The target was a barstar (barnase inhibitor) domain-containing protein from a Bryobacterales bacterium, and the sequence used may be just one domain of it. The binding site lay on helices, where exposed leucines and alanines sat among glutamates, a proline and a glutamine.

Target sequence: MSLSPEQILSRLDDPGTPVVWLDPSLPQELWDELPALAAQLGYHVIDLGRSGPIFDLSSLLQAFGRLLRSSPFFDHSLPSLRDCLLAAEPDTPRGLLILFPEPDPLRQSDEAAFEEFIEVLETVDEIRRREGRPGLKAIVRD

The binder was a nanobody of 114 residues, starting from this sequence: QVQLQESGGGLVQAGGSLRLSCAASGSISDISAMGWYRQAPGKQREFVAISLRRFTYYAGSVKGRFTISRDNAKNTVYLQMNSLEPEDTAVYYCNVLIDSKFYWGQGTQVTVSA

Nothing here was measured experimentally; all structures and binding outcomes are computational predictions. Residues are numbered sequentially along each chain, without an antibody numbering scheme.

In the starting model, the binder's CDR2 loop lay across target P5, L9, E29, L30, E33, A36 and L37, while CDR1, CDR3 and framework residue Y37 gathered around target Q40. Each trial made one mutation in the template, meaning the best design up to that point, and was judged against it.

## Trial 1: T56L

T56L changed a CDR2 threonine that only grazed target P5. For this variant, the predicted strength of binding shrank sharply, and the template kept T56. No reliable bound arrangement emerged. So slight an original contact did not explain the loss, though threonine's branching near the backbone may have helped shape the loop.

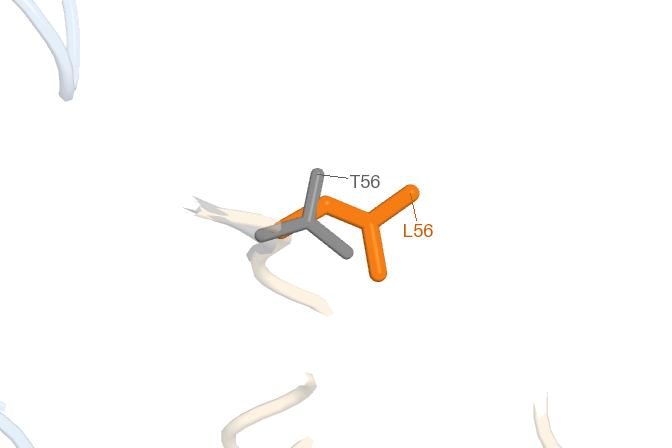
T56L is overlaid on the template's pose, with the old side chain gray, the new one orange and no target residue (blue in close-ups) near enough to draw. Dashes in these pictures mark polar contacts in a single prediction; the text follows the consensus of the predictions, so the two can differ.

## Trial 2: L52V

L52V shortened a CDR2 leucine that rested against target E33, A36 and L37. The mutation was predicted to render the binder far less potent at binding, and it was dropped. The variant could not be placed on the target with confidence. Valine is still hydrophobic, but it probably lacked the reach to fill the same patch.

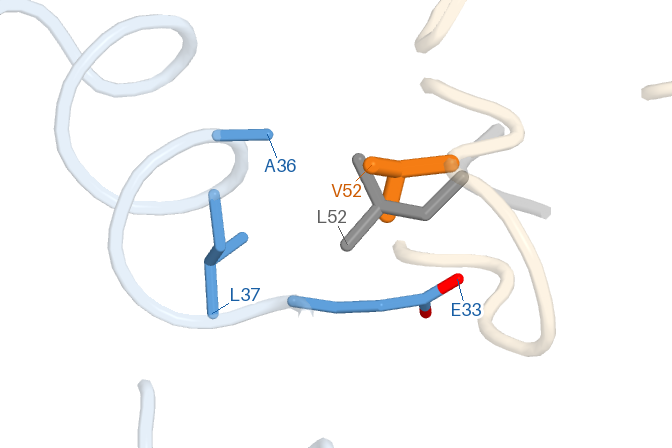
L52V is laid onto the template's pose beside target E33, A36 and L37.

## Trial 3: A33S

A33S added a hydroxyl to a CDR1 alanine that touched target Q40. The prediction, in short, was better binding, and this variant became the template. S33 kept the contact and also formed a hydrogen bond with Q40. The likely benefit was another polar partner for the glutamine's amide at little cost in space.

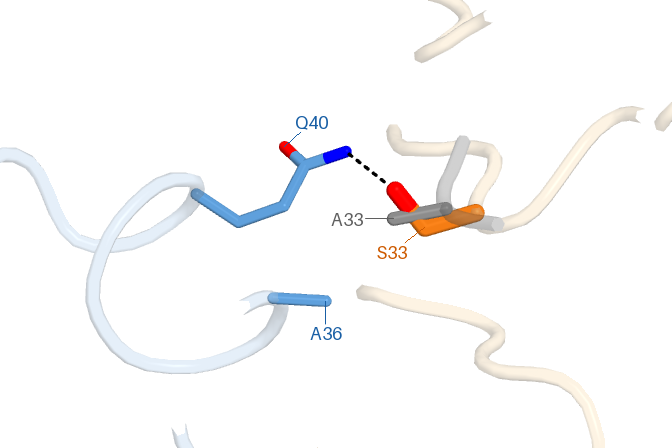
A33S is shown with target A36 and Q40.

## Trial 4: S33Q

S33Q put a longer polar side chain in place of the serine that touched and hydrogen-bonded to target Q40. The computed effect on binding was strongly negative, so S33 stayed. The modelled complex was too uncertain to read contacts from. Glutamine can also form hydrogen bonds, which suggested that its length was the difficulty.

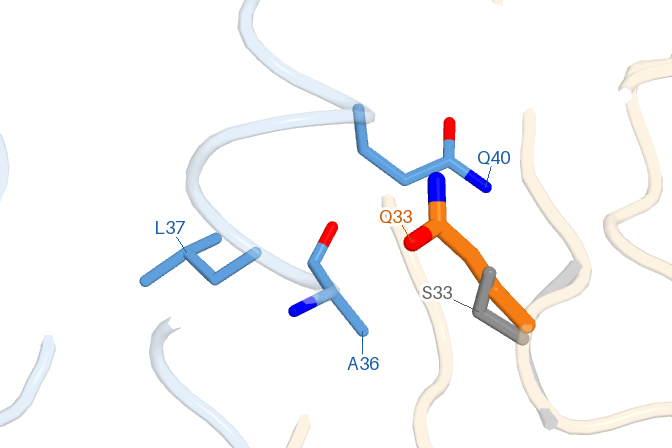
S33Q is superimposed on the template's pose near target A36, L37 and Q40.

## Trial 5: N95H

N95H replaced a CDR3 asparagine that formed a hydrogen bond with target Q40. The modelled strength of binding fell steeply, and the template was unchanged. There was no dependable placement of the binder. Histidine's larger, rigid ring may have been unable to reproduce the asparagine's bond in the space available.

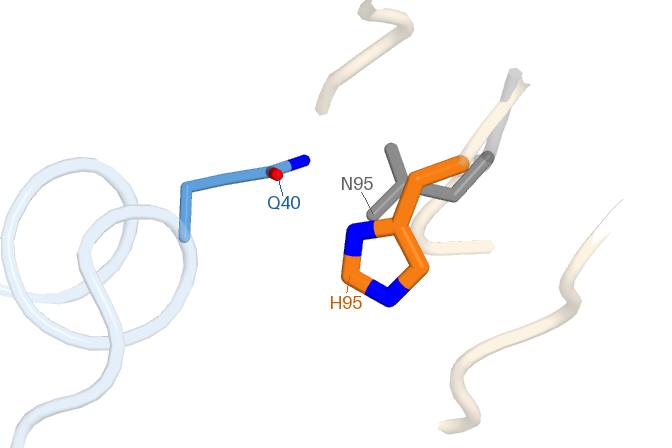
N95H is laid onto the template's pose next to target Q40.

## Trial 6: F102L

F102L exchanged a CDR3 aromatic ring, which lay against target A39 and Q40, for a smaller aliphatic group. The mutation was predicted to make the binder more potent at binding, and it joined A33S in the template.

L102 touched only Q40, while binder L97 picked up the contact with A39. Binder F47 lost its contact with target L41. The smaller residue may have let CDR3 settle more comfortably against the helix, although this exchange of contacts did not clearly account for the gain.

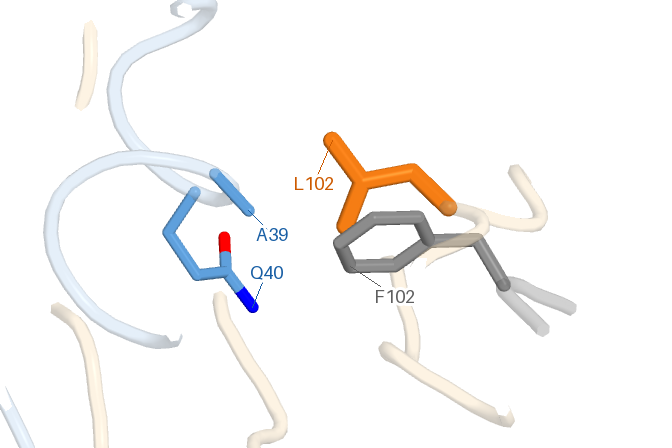
F102L is shown beside target A39 and Q40.

## Trial 7: L52N

L52N put a polar amide of similar size where the leucine met target E33, A36 and L37. In brief, much worse binding was expected, and L52 was retained.

N52 only brushed E33, and the binder shifted. Binder Y37 gained hydrogen bonds to the backbone of target L41 and G42, and binder Q44 reached target P93. However, Y37 lost its bond to the Q40 side chain, S33 lost its packing against Q40, and the backbone of binder R53 lost its bond to E33. Removing the hydrophobic contact seemed to have unseated the binder, at a cost that the new contacts did not repay.

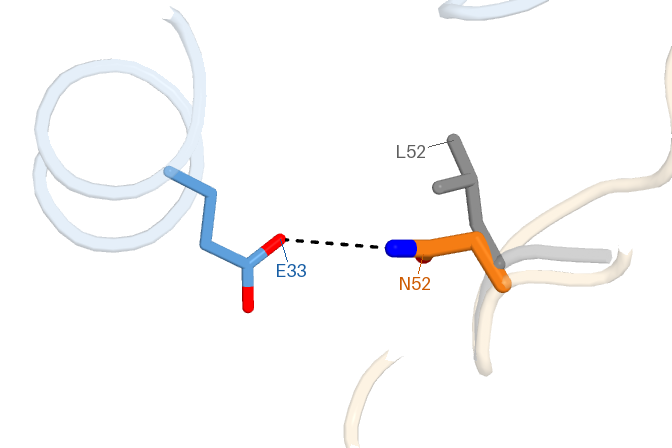
L52N is shown near target E33, with the old binder laid onto the new pose.

## Trial 8: M34Y

M34Y introduced an aromatic ring at a CDR1 methionine that had only marginal contact with target Q40. The predicted effect on binding was neutral, and the template kept M34. Y34 was just as peripheral to Q40. Unlike its neighbour at position 33, this side chain probably had little part in the interface.

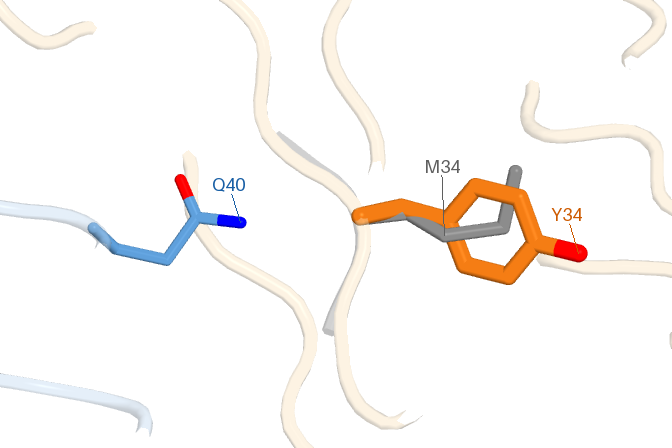
M34Y is shown with target Q40.

## Trial 9: Y57V

Y57V put a small branched residue in place of a CDR2 tyrosine that spanned target P5, L9 and L37. For this variant, the predicted strength of binding grew substantially, and the template now carried A33S, F102L and Y57V.

V57 lay against target P5 and E6. Binder F55 also gained contact with P5, and the backbone of binder Y58 formed a hydrogen bond with E6, while the F55 backbone lost one to target E33. Removing the bulky ring plausibly let this stretch of CDR2 fit more closely around P5 and E6. A side chain with several contacts can still hold its neighbours away from better ones.

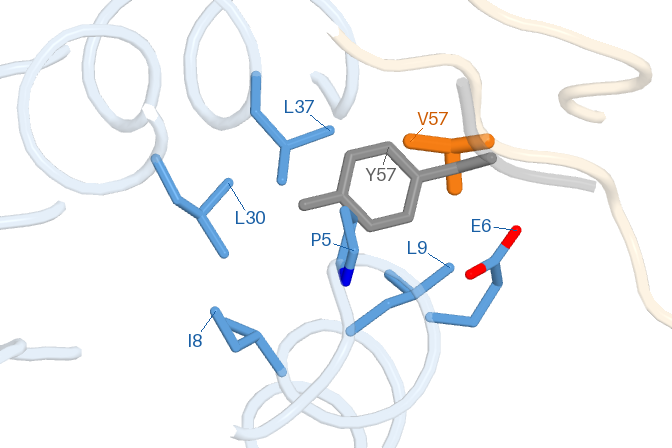
Y57V is shown among target P5, E6, I8, L9, L30 and L37.

## Trial 10: I50Y

I50Y enlarged a CDR2 isoleucine that, in this template, leaned on target Q40. The mutation was predicted to leave the binder far less potent at binding, and it was set aside.

Y50 touched target L37 and Q40 and formed a hydrogen bond with the Q40 backbone, but binder Y37 lost its bond to the Q40 side chain. The new ring probably disturbed an arrangement around the glutamine that was worth more than the added contacts.

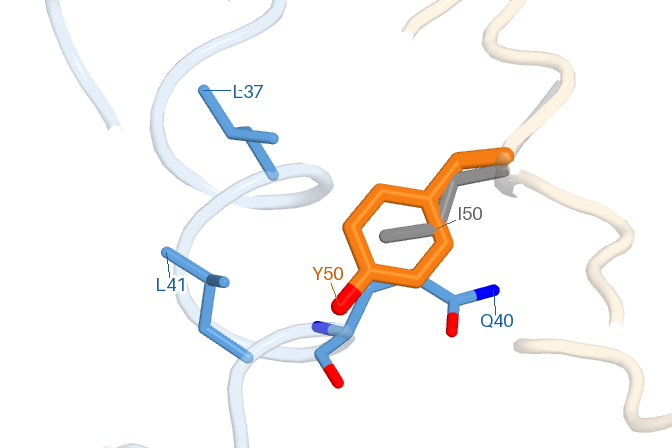
I50Y is shown with target L37, Q40 and L41.

## Trial 11: T56V

T56V swapped a hydroxyl for a methyl group on the CDR2 threonine, which by then skimmed target E6. The short version of the prediction was no real change in binding, so T56 remained.

V56 made only glancing contact with target P5 and E6. Valine shares threonine's branched shape, whereas leucine does not, so shape may have mattered more here than polarity. That reading was tentative because the two mutations were made in different templates.

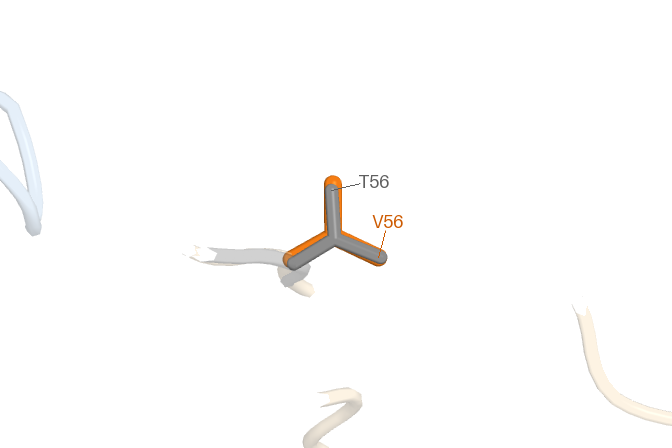
T56V is shown with no target residue close enough to draw.

## Trial 12: N95I

N95I placed a hydrophobic residue where the CDR3 asparagine hydrogen-bonded to target Q40. The modelled effect on binding was negative, and N95 was kept.

I95 pressed against Q40 and bonded to it through its backbone, but binder Y37 again lost its bond to the Q40 side chain. Together with the histidine result, this suggested that a compact amide best suited the polar network there.

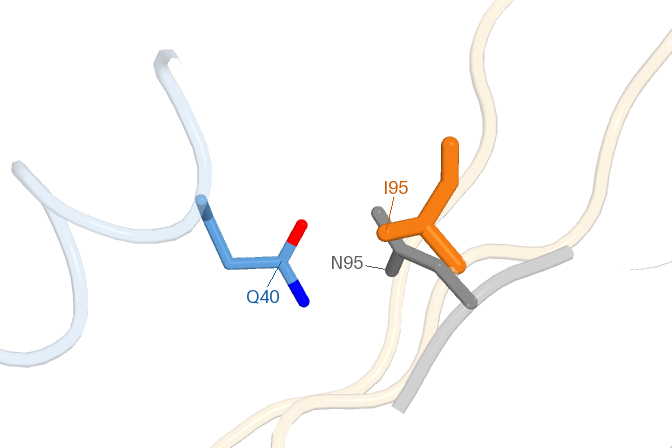
N95I is shown next to target Q40.

## Trial 13: S33G

S33G removed the CDR1 side chain that both touched target Q40 and hydrogen-bonded to it. The computed strength of binding declined, and the template kept its serine.

G33 scarcely reached Q40. Binder Y37 lost its bond to the Q40 side chain and gained one to the backbone of target L41, which binder I50 now touched as well. Position 33 appeared to need a short polar group, since glycine and alanine lacked the hydroxyl and glutamine was probably too long.

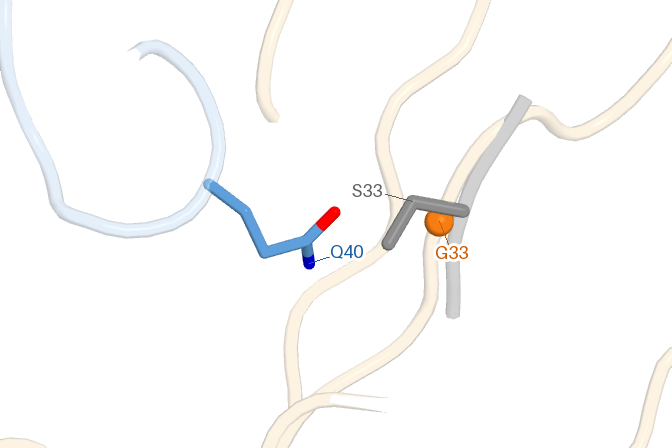
S33G is shown beside target Q40.

## Trial 14: F55Y

F55Y added a hydroxyl to the CDR2 ring that covered target P5, E29, L30 and E33. The mutation was predicted to leave the binder about equally potent at binding, and it was not carried forward. Y55 kept the contacts with P5, E29 and L30, though not E33. The ring common to both residues probably did most of the work.

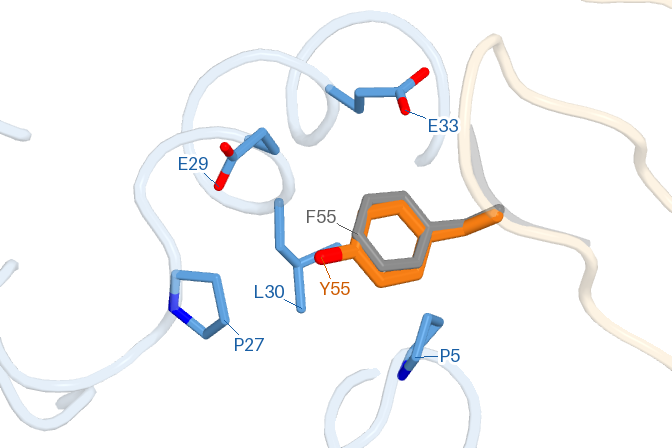
F55Y is shown among target P5, P27, E29, L30 and E33.

## Trial 15: L52K

L52K brought a positive charge to the CDR2 position that contacted target E33, A36 and L37. Put briefly, binding was predicted to be far worse, and the leucine stayed. No trustworthy complex was obtained. Although lysine could in principle pair with E33, placing its charge against A36 and L37 was probably too costly.

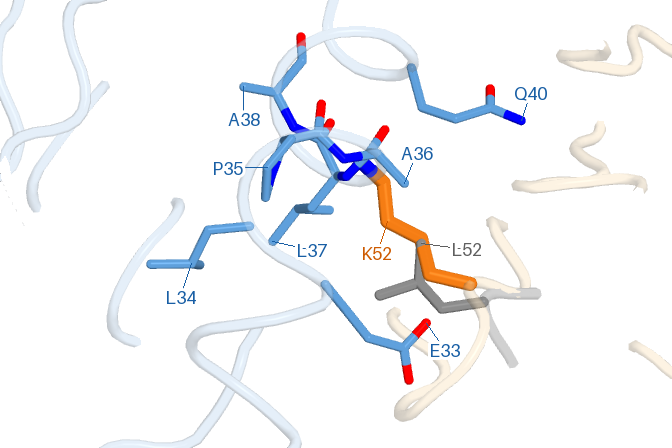
L52K is overlaid on the template's pose, with target residues including E33, A36, L37 and Q40.

## Trial 16: L97W

L97W placed a large aromatic group at the CDR3 leucine that sat against target A36 and A39. The expected effect on binding was strongly negative, and the template kept L97.

W97 touched the same two alanines, while binder L102 lost contact with target Q40. Alanines on a helix offer a shallow surface, so the extra bulk may have propped the neighbouring part of CDR3 away from the target.

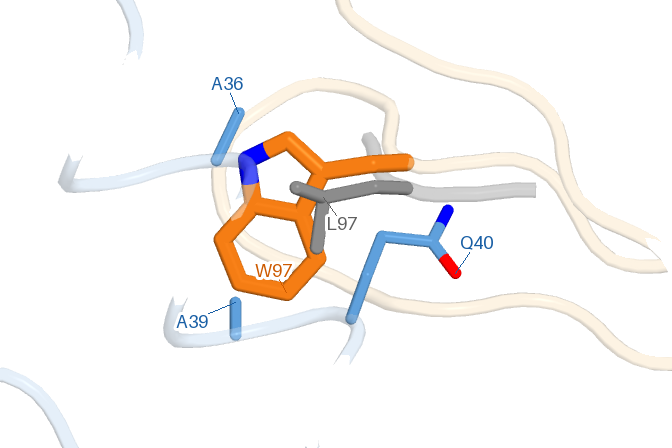
L97W is shown with target A36, A39 and Q40.

## Trial 17: F55I

F55I replaced the CDR2 ring lying across target P5, E29, L30 and E33 with a branched aliphatic side chain. The predicted strength of binding decreased, and F55 was retained. I55 reached only E33. Since tyrosine had been tolerated, the likely requirement was a broad ring able to span P5, E29 and L30.

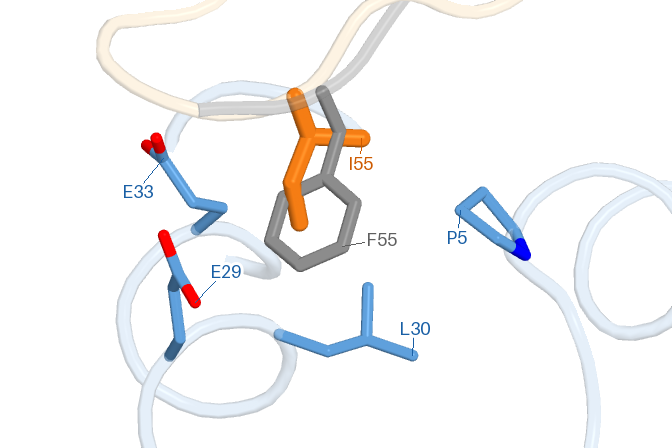
F55I is shown near target P5, E29, L30 and E33.

## Trial 18: L52W

L52W put a much larger hydrophobic residue where the leucine nestled against target E33, A36 and L37. In the prediction, it rendered the binder far less potent at binding, and the template was unchanged. The binder's position on the target was uncertain. Tryptophan was probably too large for a spot that had also disfavored shorter, polar and charged replacements.

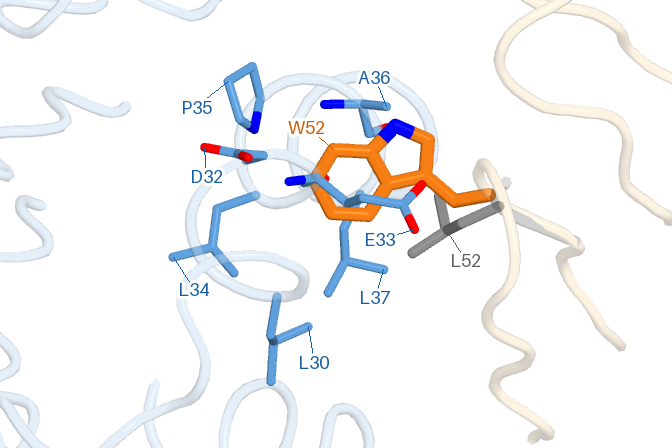
L52W is laid onto the template's pose, with target residues including L30, E33, A36 and L37.

## The final design and what the predictions favored

The best design carried A33S, Y57V and F102L. It had a confidently modelled interface and was predicted to bind far better than the starting nanobody, with Y57V giving the largest step.

Final sequence: QVQLQESGGGLVQAGGSLRLSCAASGSISDISSMGWYRQAPGKQREFVAISLRRFTVYAGSVKGRFTISRDNAKNTVYLQMNSLEPEDTAVYYCNVLIDSKLYWGQGTQVTVSA

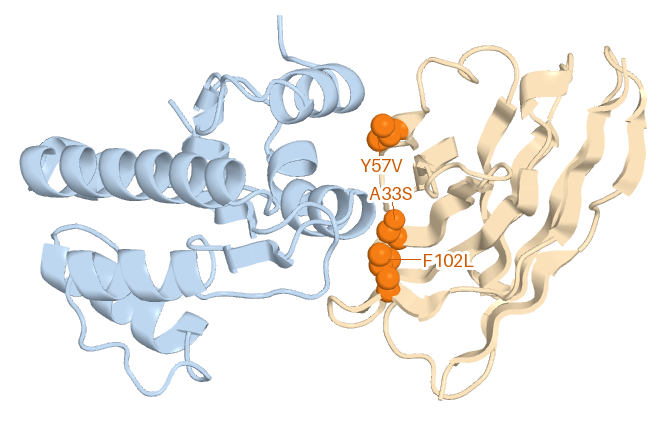
The whole final complex is shown with the target pale blue, the binder pale orange and the side chains that differ from the start as orange spheres.

The predictions favored a close-fitting polar network around target Q40. Binder S33, Y37 and N95 supplied the hydrogen bonds, with I50 and L102 packed alongside. Serine did best at position 33, and asparagine at 95. Every variant seen to lose the bond between Y37 and the Q40 side chain fared worse, even with new contacts elsewhere, although Y37 itself was never mutated.

On the surface formed by target A36, L37 and A39, the predictions favored medium-sized hydrophobic residues: leucine at binder position 52 over every replacement tried, and leucine over tryptophan at 97. Toward target P5, E29 and L30, they favored an aromatic ring at 55, with a compact valine at 57 beside P5 and E6. The final model also had salt bridges from binder R54 to target E29 and from binder K63 to target E6, whose contributions were not tested.

M34Y, F55Y and T56V offered no predicted gain. The changes to avoid, by these predictions, were added bulk at binder positions 33, 50, 95 and 97, leucine at 56, removal of the polar groups at 33 and 95, loss of the ring at 55, and replacement of L52.